Mutating an antibody Fv against ferredoxin

The target was a ferredoxin with this sequence: MSSLTCSLVKERCIACGLCAVYAPEIFDYDEEGIVLFTQEPTSTHQYIANDQYDATLKAYQKCPVRAILIEKE

The starting Fv was: VH: QVQLVESGGGVVQPGRSLRLSCAASGFSFSDIFMHWVRQAPGKGLEWVAVILYLTGKKYYTDSVKGRFTISRDNSKNTLYLQMNTLRAEDTAVYYCARYDTEEYDSGSMLLDVWGKGTTVTVSS VL: DIQMTQSPSSLSASVGDRVTITCRASQSLYTPVNWYQQKPGKAPKLLIYANDNLESGVPSRFSGSGSGTDFTLTISSLQPEDFATYYCQQSEGPLITFGGGTKVEIK

Co-folded model of the target and the binder:
């Protein structure tokens, strides 16, 4: 499979709100401001569509605590 | 042009309170993570607290939890540190510092601009 | 909490010397490390960010490296204005920790 996978390490998240600034179609937040996936709120892994690669990578780069991980497969 | 100026330091007895202020100028204050860092005489740097700009979340080092409150007033471009129940070990120079998240792809919290500091002395 | 052990705590060096300062984290870090310079009576200033990136206006004689638990700051040819105390800093989670500092002196 030639795809980008994004993983969440929710215990690292500091509820900074930056993820949805850079990738609003991928990330959302729970009531405590902890990152989740918009389309799959209970998942900690998601395949990222090609048109969202750059936005997701930017959110990864901006996350001050590495609560978002990126993996090519 | 970017400046942070602290004020409100002084000499106080243990158990008393002080409120520190940090006046910001030369940048868009409301879009910035703001921190307090302190340095005891002859010692290294100790991070104290942060307030995040988007969510308003606040985090503290363990030794000040329940005693110190970080806050900000965006209309006055001012950061505050309310310090209650002061102890001798709180004696330090207190710096405010910022992290401009738009300027860096850092993957960490960094402190790109610092104030000059204000001195707090807690002595009995 | 993550501890940052900085070494040496002090050193004496001559203008033109190569200087290396190390930080060791008490556990492997997922986030990169930042470095600060502080001159006596002054606030710290950001020097290196994200392990190896120079802050604007920082001379190219400064460099950083490292990953995991071991991080270094190098000054390739020490200049008179480089005599200062240097601090490393980590930020895994909301808690920021500085190293104990390395004082670089003329002798």
């Amino acid at each position: 499979m030639s795809s980008l996978t994004c993983s969440l390490v929710k215990e690292r998240c500091i509820a900074c709100g930056l993820c949805a600034v850079y990738a609003p179609e991928i990330f959302d937040y729970d009531e405590e401001g902890i990152v989740l996936f918009t389309q799959e709120p209970t998942s900690t892994h998601q395949y990222i569509a090609n048109d969202q690669y750059d936005a997701t990578l930017k959110a990864y780069q901006k996350c001050p605590v590495r609560a978002i991980l990126i993996e090519k497969e | 042009q970017v400046q942070l100026v602290e004020s409100g330091g002084g000499v106080v007895q243990p158990g008393r309170s002080l409120r520190l202020s940090c006046a910001a100028s030369g940048f868009s204050f409301s879009d910035i993570f703001m921190h307090w860092v302190r340095q005891a005489p002859g010692k290294g740097l100790e991070w104290v607290a942060v307030i995040l700009y988007l969510t308003g979340k606040k985090y503290y080092t363990d030794s000040v939890k329940g005693r110190f409150t970080i806050s900000r007033d965006n209309s006055k471009n001012t950061l505050y540190l309310q310090m209650n129940t002061l102890r001798a070990e709180d004696t330090a120079v207190y710096y405010c510092a910022r992290y401009d998240t738009e300027e860096y792809d850092s993957g960490s919290m960094l402190l790109d601009v610092w104030g000059k500091g204000t001195t707090v002395t807690v002595s009995s | 909490d993550i501890q940052m052990t900085q070494s040496p705590s002090s050193l004496s060096a001559s203008v033109g010397d190569r200087v290396t300062i190390t930080c060791r984290a008490s556990q492997s870090l997922y986030t990169p490390v930042n470095w600060y310079q502080q001159k006596p009576g002054k606030a710290p200033k950001l020097l290196i960010y994200a392990n190896d990136n120079l802050e604007s206006g920082v001379p190219s004689r400064f460099s950083g490296s490292g990953s995991g638990t071991d991080f270094t700051l190098t000054i390739s040819s020490l200049q008179p204005e480089d005599f200062a105390t240097y601090y490393c800093q980590q930020s895994e989670g909301p808690l920021i920790t500085f190293g104990g500092g390395t004082k670089v002196e003329i002798k």

Binder residues carry H: or L: for the heavy or light chain and are numbered sequentially along each; target residues have no prefix. All structures and binding outcomes here came from prediction, and none was measured.

The site combined two loop segments, I14 to L18 and C63 to R66, with neighbouring helical residues. In the starting model, CDR-H2 covered the first segment, CDR-H3 lay along K58, Q61, K62 and P64, and CDR-L1 met R12, V65 and R66.

The first trial was H:G107Q, in CDR-H3, and versus the starting design it was predicted to bind better. Glycine had offered only a backbone hydrogen bond to Q61. Glutamine kept it, packed against Y60, Q61 and R66, and hydrogen-bonded to R66 and the Y60 backbone. A long side chain with an amide tip apparently suited this partly polar surface. The variant became the incumbent, the design on which later trials were built.

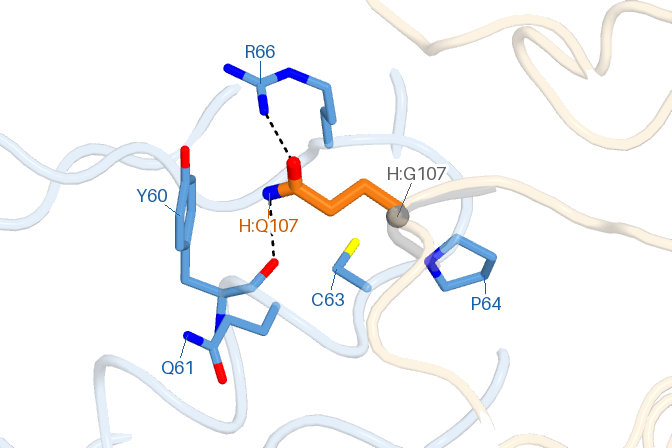
H:G107Q beside Y60, Q61 and R66, with the old side chain gray, the new one orange and target residues blue. Each close-up shows one of several predicted models, with close polar atoms joined by dashes; a bond that most other predictions lack is treated as absent in the text.

Variant H:E102D + L:Y30E + L:S91A was predicted to lower affinity. H:D102 added a hydrogen bond to Y22, L:E30 preserved the tyrosine's contacts with R12 and R66, and position L:91 remained marginal. Elsewhere, H:F33 lost its packing on L18. No single cause could be assigned, but the glutamate formed no salt bridge despite the nearby arginines.

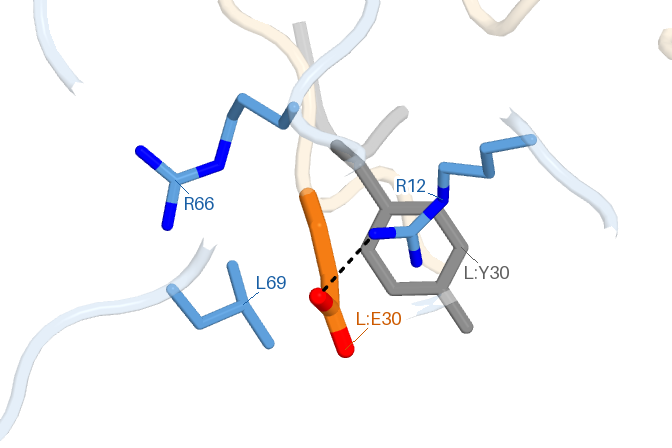
L:Y30E with R12 and R66.

With H:Y104N + H:S108G, the Fv was expected to hold the target more loosely. Position H:104 kept its backbone hydrogen bond to K62, and H:108 only grazed P64 before and after. The contacts did not explain the decline, although a smaller side chain and an added glycine may have left CDR-H3 less well supported.

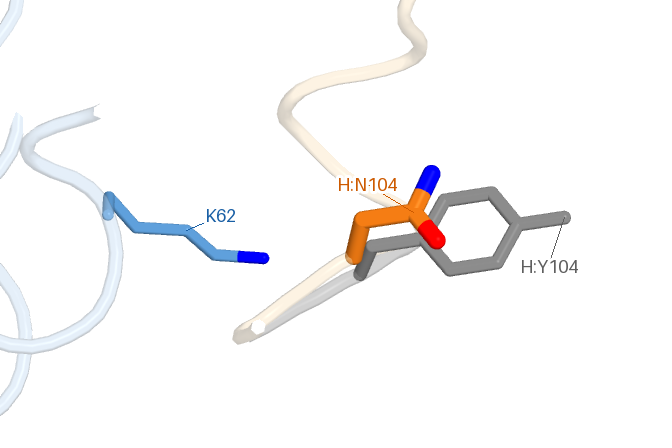
H:Y104N with K62.

When H:K57M was applied in CDR-H2, predicted binding stayed flat. Lysine had merely brushed I14, A15 and E32, whereas methionine packed on A15. Neither the charge nor this small nonpolar contact seemed to matter much, and the mutation was not retained.

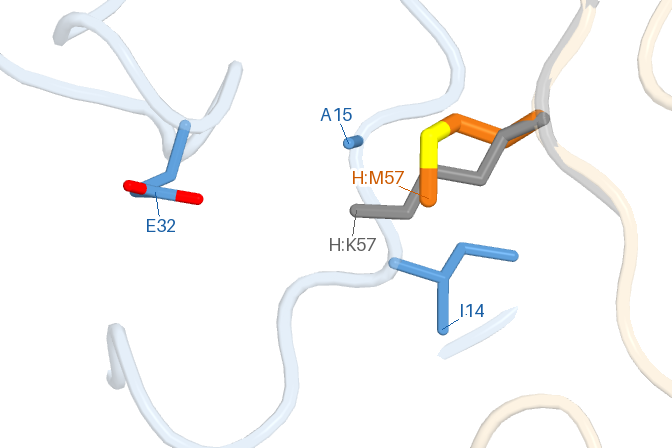
H:K57M with I14, A15 and E32.

According to the prediction, H:L54F bound worse than the incumbent. This CDR-H2 leucine had rested on G17, L18 and V21. Phenylalanine kept G17 and V21 and reached C16 and Y29, but gave up L18. The flat ring probably fitted this hydrophobic patch less well, even with its wider reach.

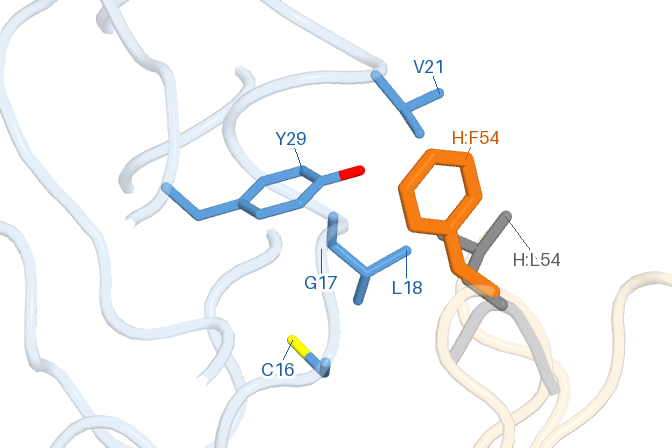
H:L54F with C16, G17, L18, V21 and Y29.

Applied to the incumbent, H:M109H in CDR-H3 disfavored binding in the model. Methionine had lain at the fringe of I14 and P64, and histidine packed on P64. The closer contact brought no benefit, perhaps because a rigid, polar ring adapted less readily than a flexible, nonpolar chain.

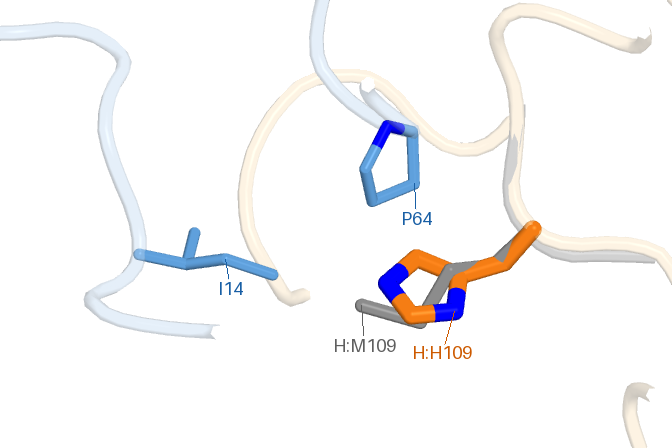
H:M109H with I14 and P64.

Versus the incumbent, H:Y59F + H:S106T + H:M109L was predicted to bind worse. Phenylalanine still packed on I14 but lacked the hydroxyl that had bonded to its backbone. H:T106 stayed at the edge of Q61, and H:L109 packed on P64. The missing hydrogen bond was a plausible cost, though the trial did not isolate it.

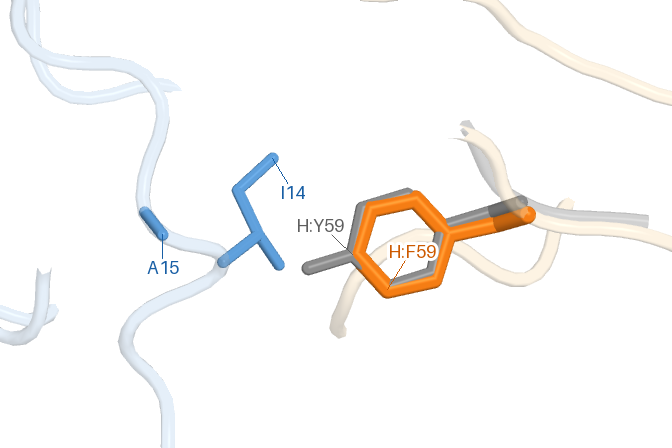
H:Y59F with I14 and A15.

The combination H:E102D + H:Q107G + H:M109I was computed to be affinity-lowering. H:D102 again bonded to Y22, and H:I109 packed on P64. Returning to glycine, however, removed the packing and hydrogen bonds of H:Q107. Since the first trial had shown that residue's value, its removal probably contributed.

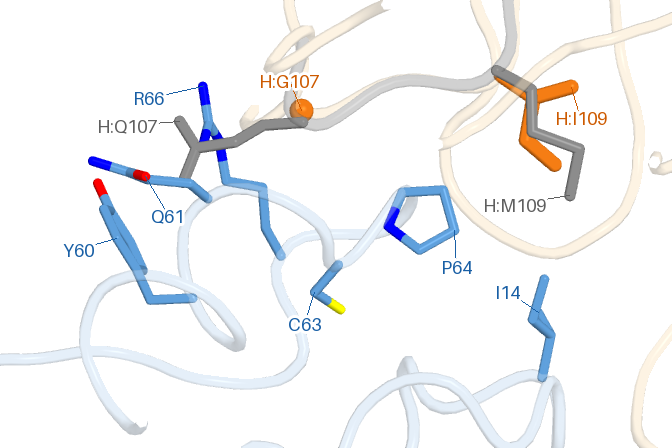
H:Q107G + H:M109I with I14, Y60, Q61, P64 and R66.

For H:E102F + H:Q107I, the prediction was looser binding. H:F102 gained packing on Y22. H:I107 still packed on Y60, Q61 and R66 and kept the backbone bond to Q61, but its hydrocarbon side chain could not bond to Y60 or R66. This suggested that glutamine supplied more than bulk, although H:F102 may have shared responsibility.

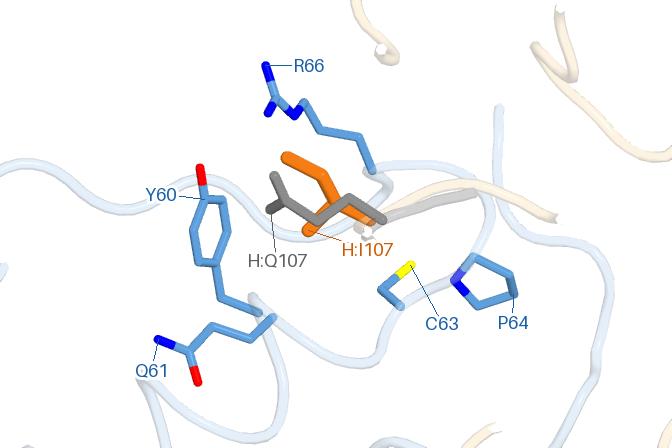
H:Q107I with Y60, Q61 and R66.

When L:E92N + L:P94G was introduced into CDR-L3, predicted binding went up. Position L:92 had no lasting target contact in either form, and glycine only skimmed I14 and V65, whereas proline had packed on I14. H:K57 now packed on A15. These contacts hardly explained the gain; removing a charge or freeing the backbone may have let the loop settle differently. This variant became the incumbent.

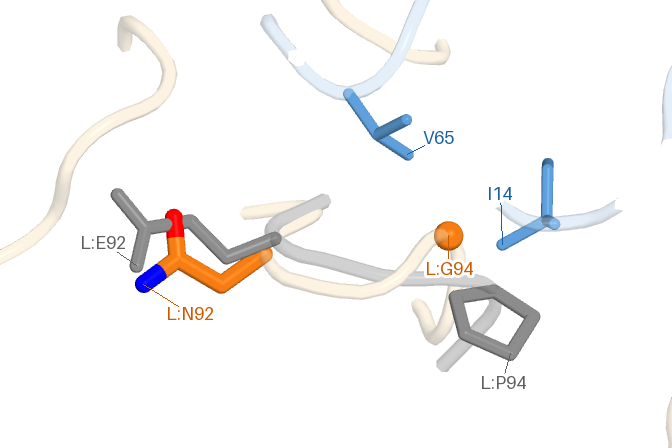
L:E92N + L:P94G with I14 and V65.

According to the prediction, H:Y104D + L:T31S + L:S91E bound far worse than the incumbent. H:D104 lost the backbone bond to K62, L:S31 lost the packing on V65, and L:Y30 no longer bonded to R66. L:E91 now pressed against V65, placing a carboxylate beside a nonpolar side chain. Any of these changes could have contributed to the large drop.

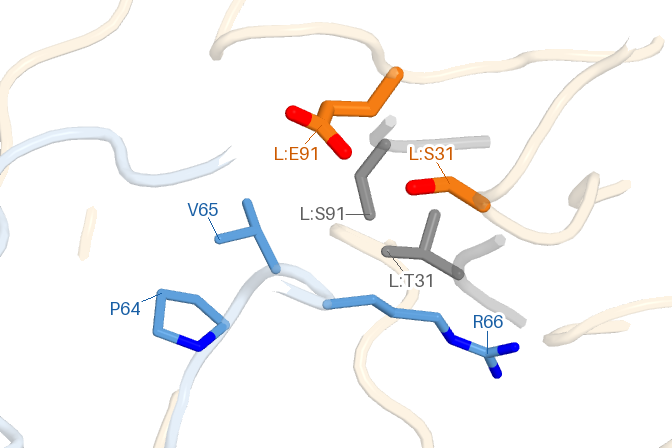
L:T31S + L:S91E with P64, V65 and R66.

On the incumbent, H:L54I + L:Y30D + L:T31N was expected to disfavor binding. L:D30 formed a salt bridge with R12, and L:N31 added a bond to the P64 backbone and packing on R66. Against this, H:I54 lost V21, L:D30 lost the tyrosine's packing on V65, and H:Q107 lost its bond to Y60. The new polar contacts apparently did not repay those losses.

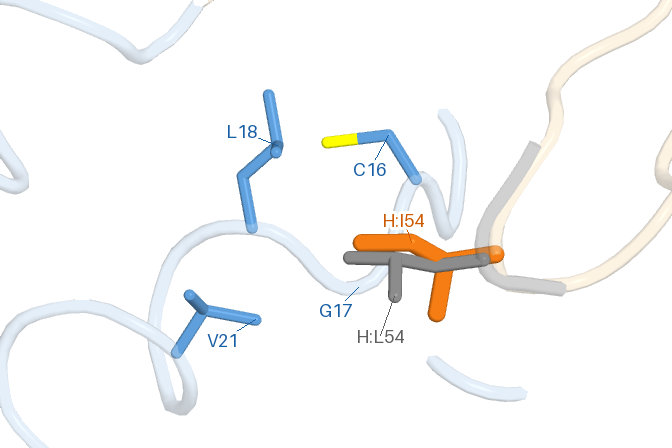
H:L54I with G17, L18 and V21.

Versus the incumbent, H:T55R + H:K57Y + H:E102I was predicted to bind about equally well. Arginine gave up threonine's bond to the A15 backbone and its packing on C16, and reached G33. H:Y57 added a bond to the E32 backbone, possibly in compensation. H:I102 kept the bond to K62, which needed only the main chain. The incumbent stayed.

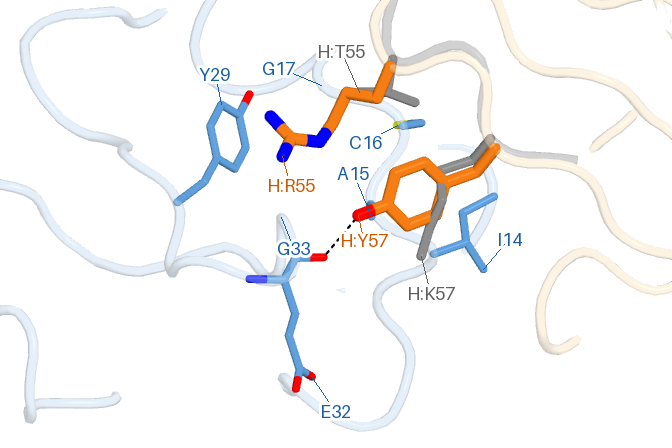
H:T55R + H:K57Y with A15, C16, E32 and G33.

Variant H:F29V + L:L95S was computed to preserve affinity. Neither position, in CDR-H1 and CDR-L3 respectively, held a steady contact with the target before or after. H:F33 gained packing on P64 without evident benefit, and the pair was set aside.

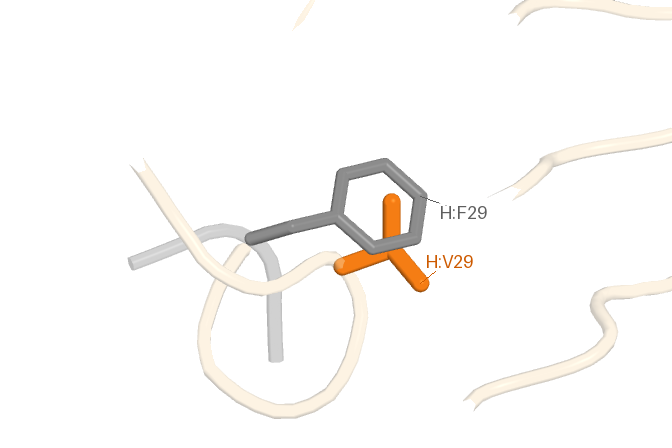
H:F29V, with no target residue near enough to be drawn.

With H:F29V + H:I32A + L:I96L, the Fv was predicted to bind more tightly. None of these residues engaged the target in either form, and H:Y53 and H:M109 lost packing on L18 and P64 respectively. The contacts therefore offered no explanation. Since H:F29V had brought no gain alongside L:L95S, the other mutations or the combination may have adjusted the support beneath the loops. All were carried forward.

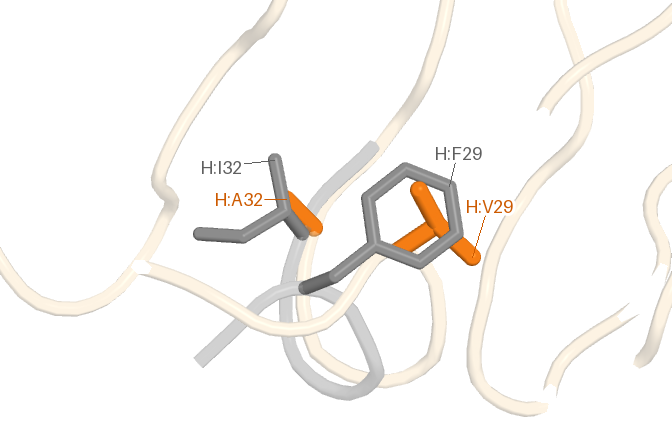
H:F29V + H:I32A, with no target residue near enough to be drawn.

The best design thus carried H:F29V + H:I32A + H:G107Q + L:E92N + L:P94G + L:I96L. It had a confidently modelled interface and was predicted to bind far better than the start.

Its sequence was: VH: QVQLVESGGGVVQPGRSLRLSCAASGFSVSDAFMHWVRQAPGKGLEWVAVILYLTGKKYYTDSVKGRFTISRDNSKNTLYLQMNTLRAEDTAVYYCARYDTEEYDSQSMLLDVWGKGTTVTVSS VL: DIQMTQSPSSLSASVGDRVTITCRASQSLYTPVNWYQQKPGKAPKLLIYANDNLESGVPSRFSGSGSGTDFTLTISSLQPEDFATYYCQQSNGGLLTFGGGTKVEIK

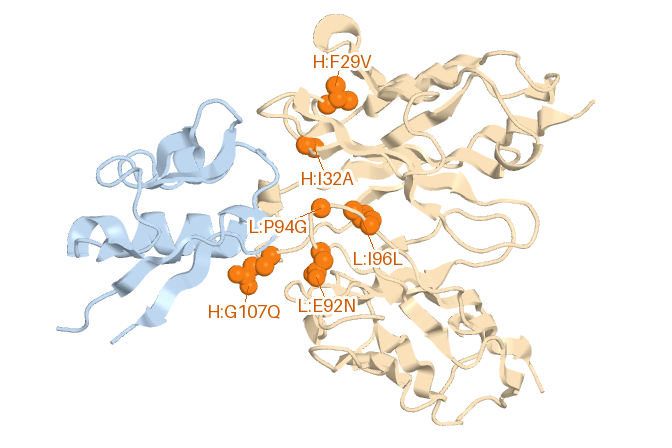
The final complex, with the target pale blue, the binder pale orange and side chains that differ from the start as orange spheres.

Taken together, the predictions favored nonpolar cover for the I14 to L18 loop, supplied by H:F33, H:L52 and H:L54, with leucine preferred to phenylalanine at H:54. Hydroxyls on H:T55 and H:Y59 engaged that loop's backbone, although H:T55 could be replaced when other mutations accompanied it. On the helical side, H:T101, H:E102 and H:Y104 held K62 through their main chain, while the acidic H:D105 paired with K58 and K62. The clearest individual preference was for glutamine at H:107, packing on Y60, Q61 and R66 and bonding to the Y60 backbone. L:Y30 and L:T31 provided uncharged packing on V65, with the tyrosine also covering R12.

The predictions argued against histidine at H:109 and, less firmly because the mutations came in groups, against leucine or isoleucine there, small polar residues at H:104, acids at L:30 or L:91, and loss of the H:Y59 hydroxyl. Extra contacts alone were a poor guide to predicted affinity, and combinations of mutations at or beyond the edge of the interface could also raise it.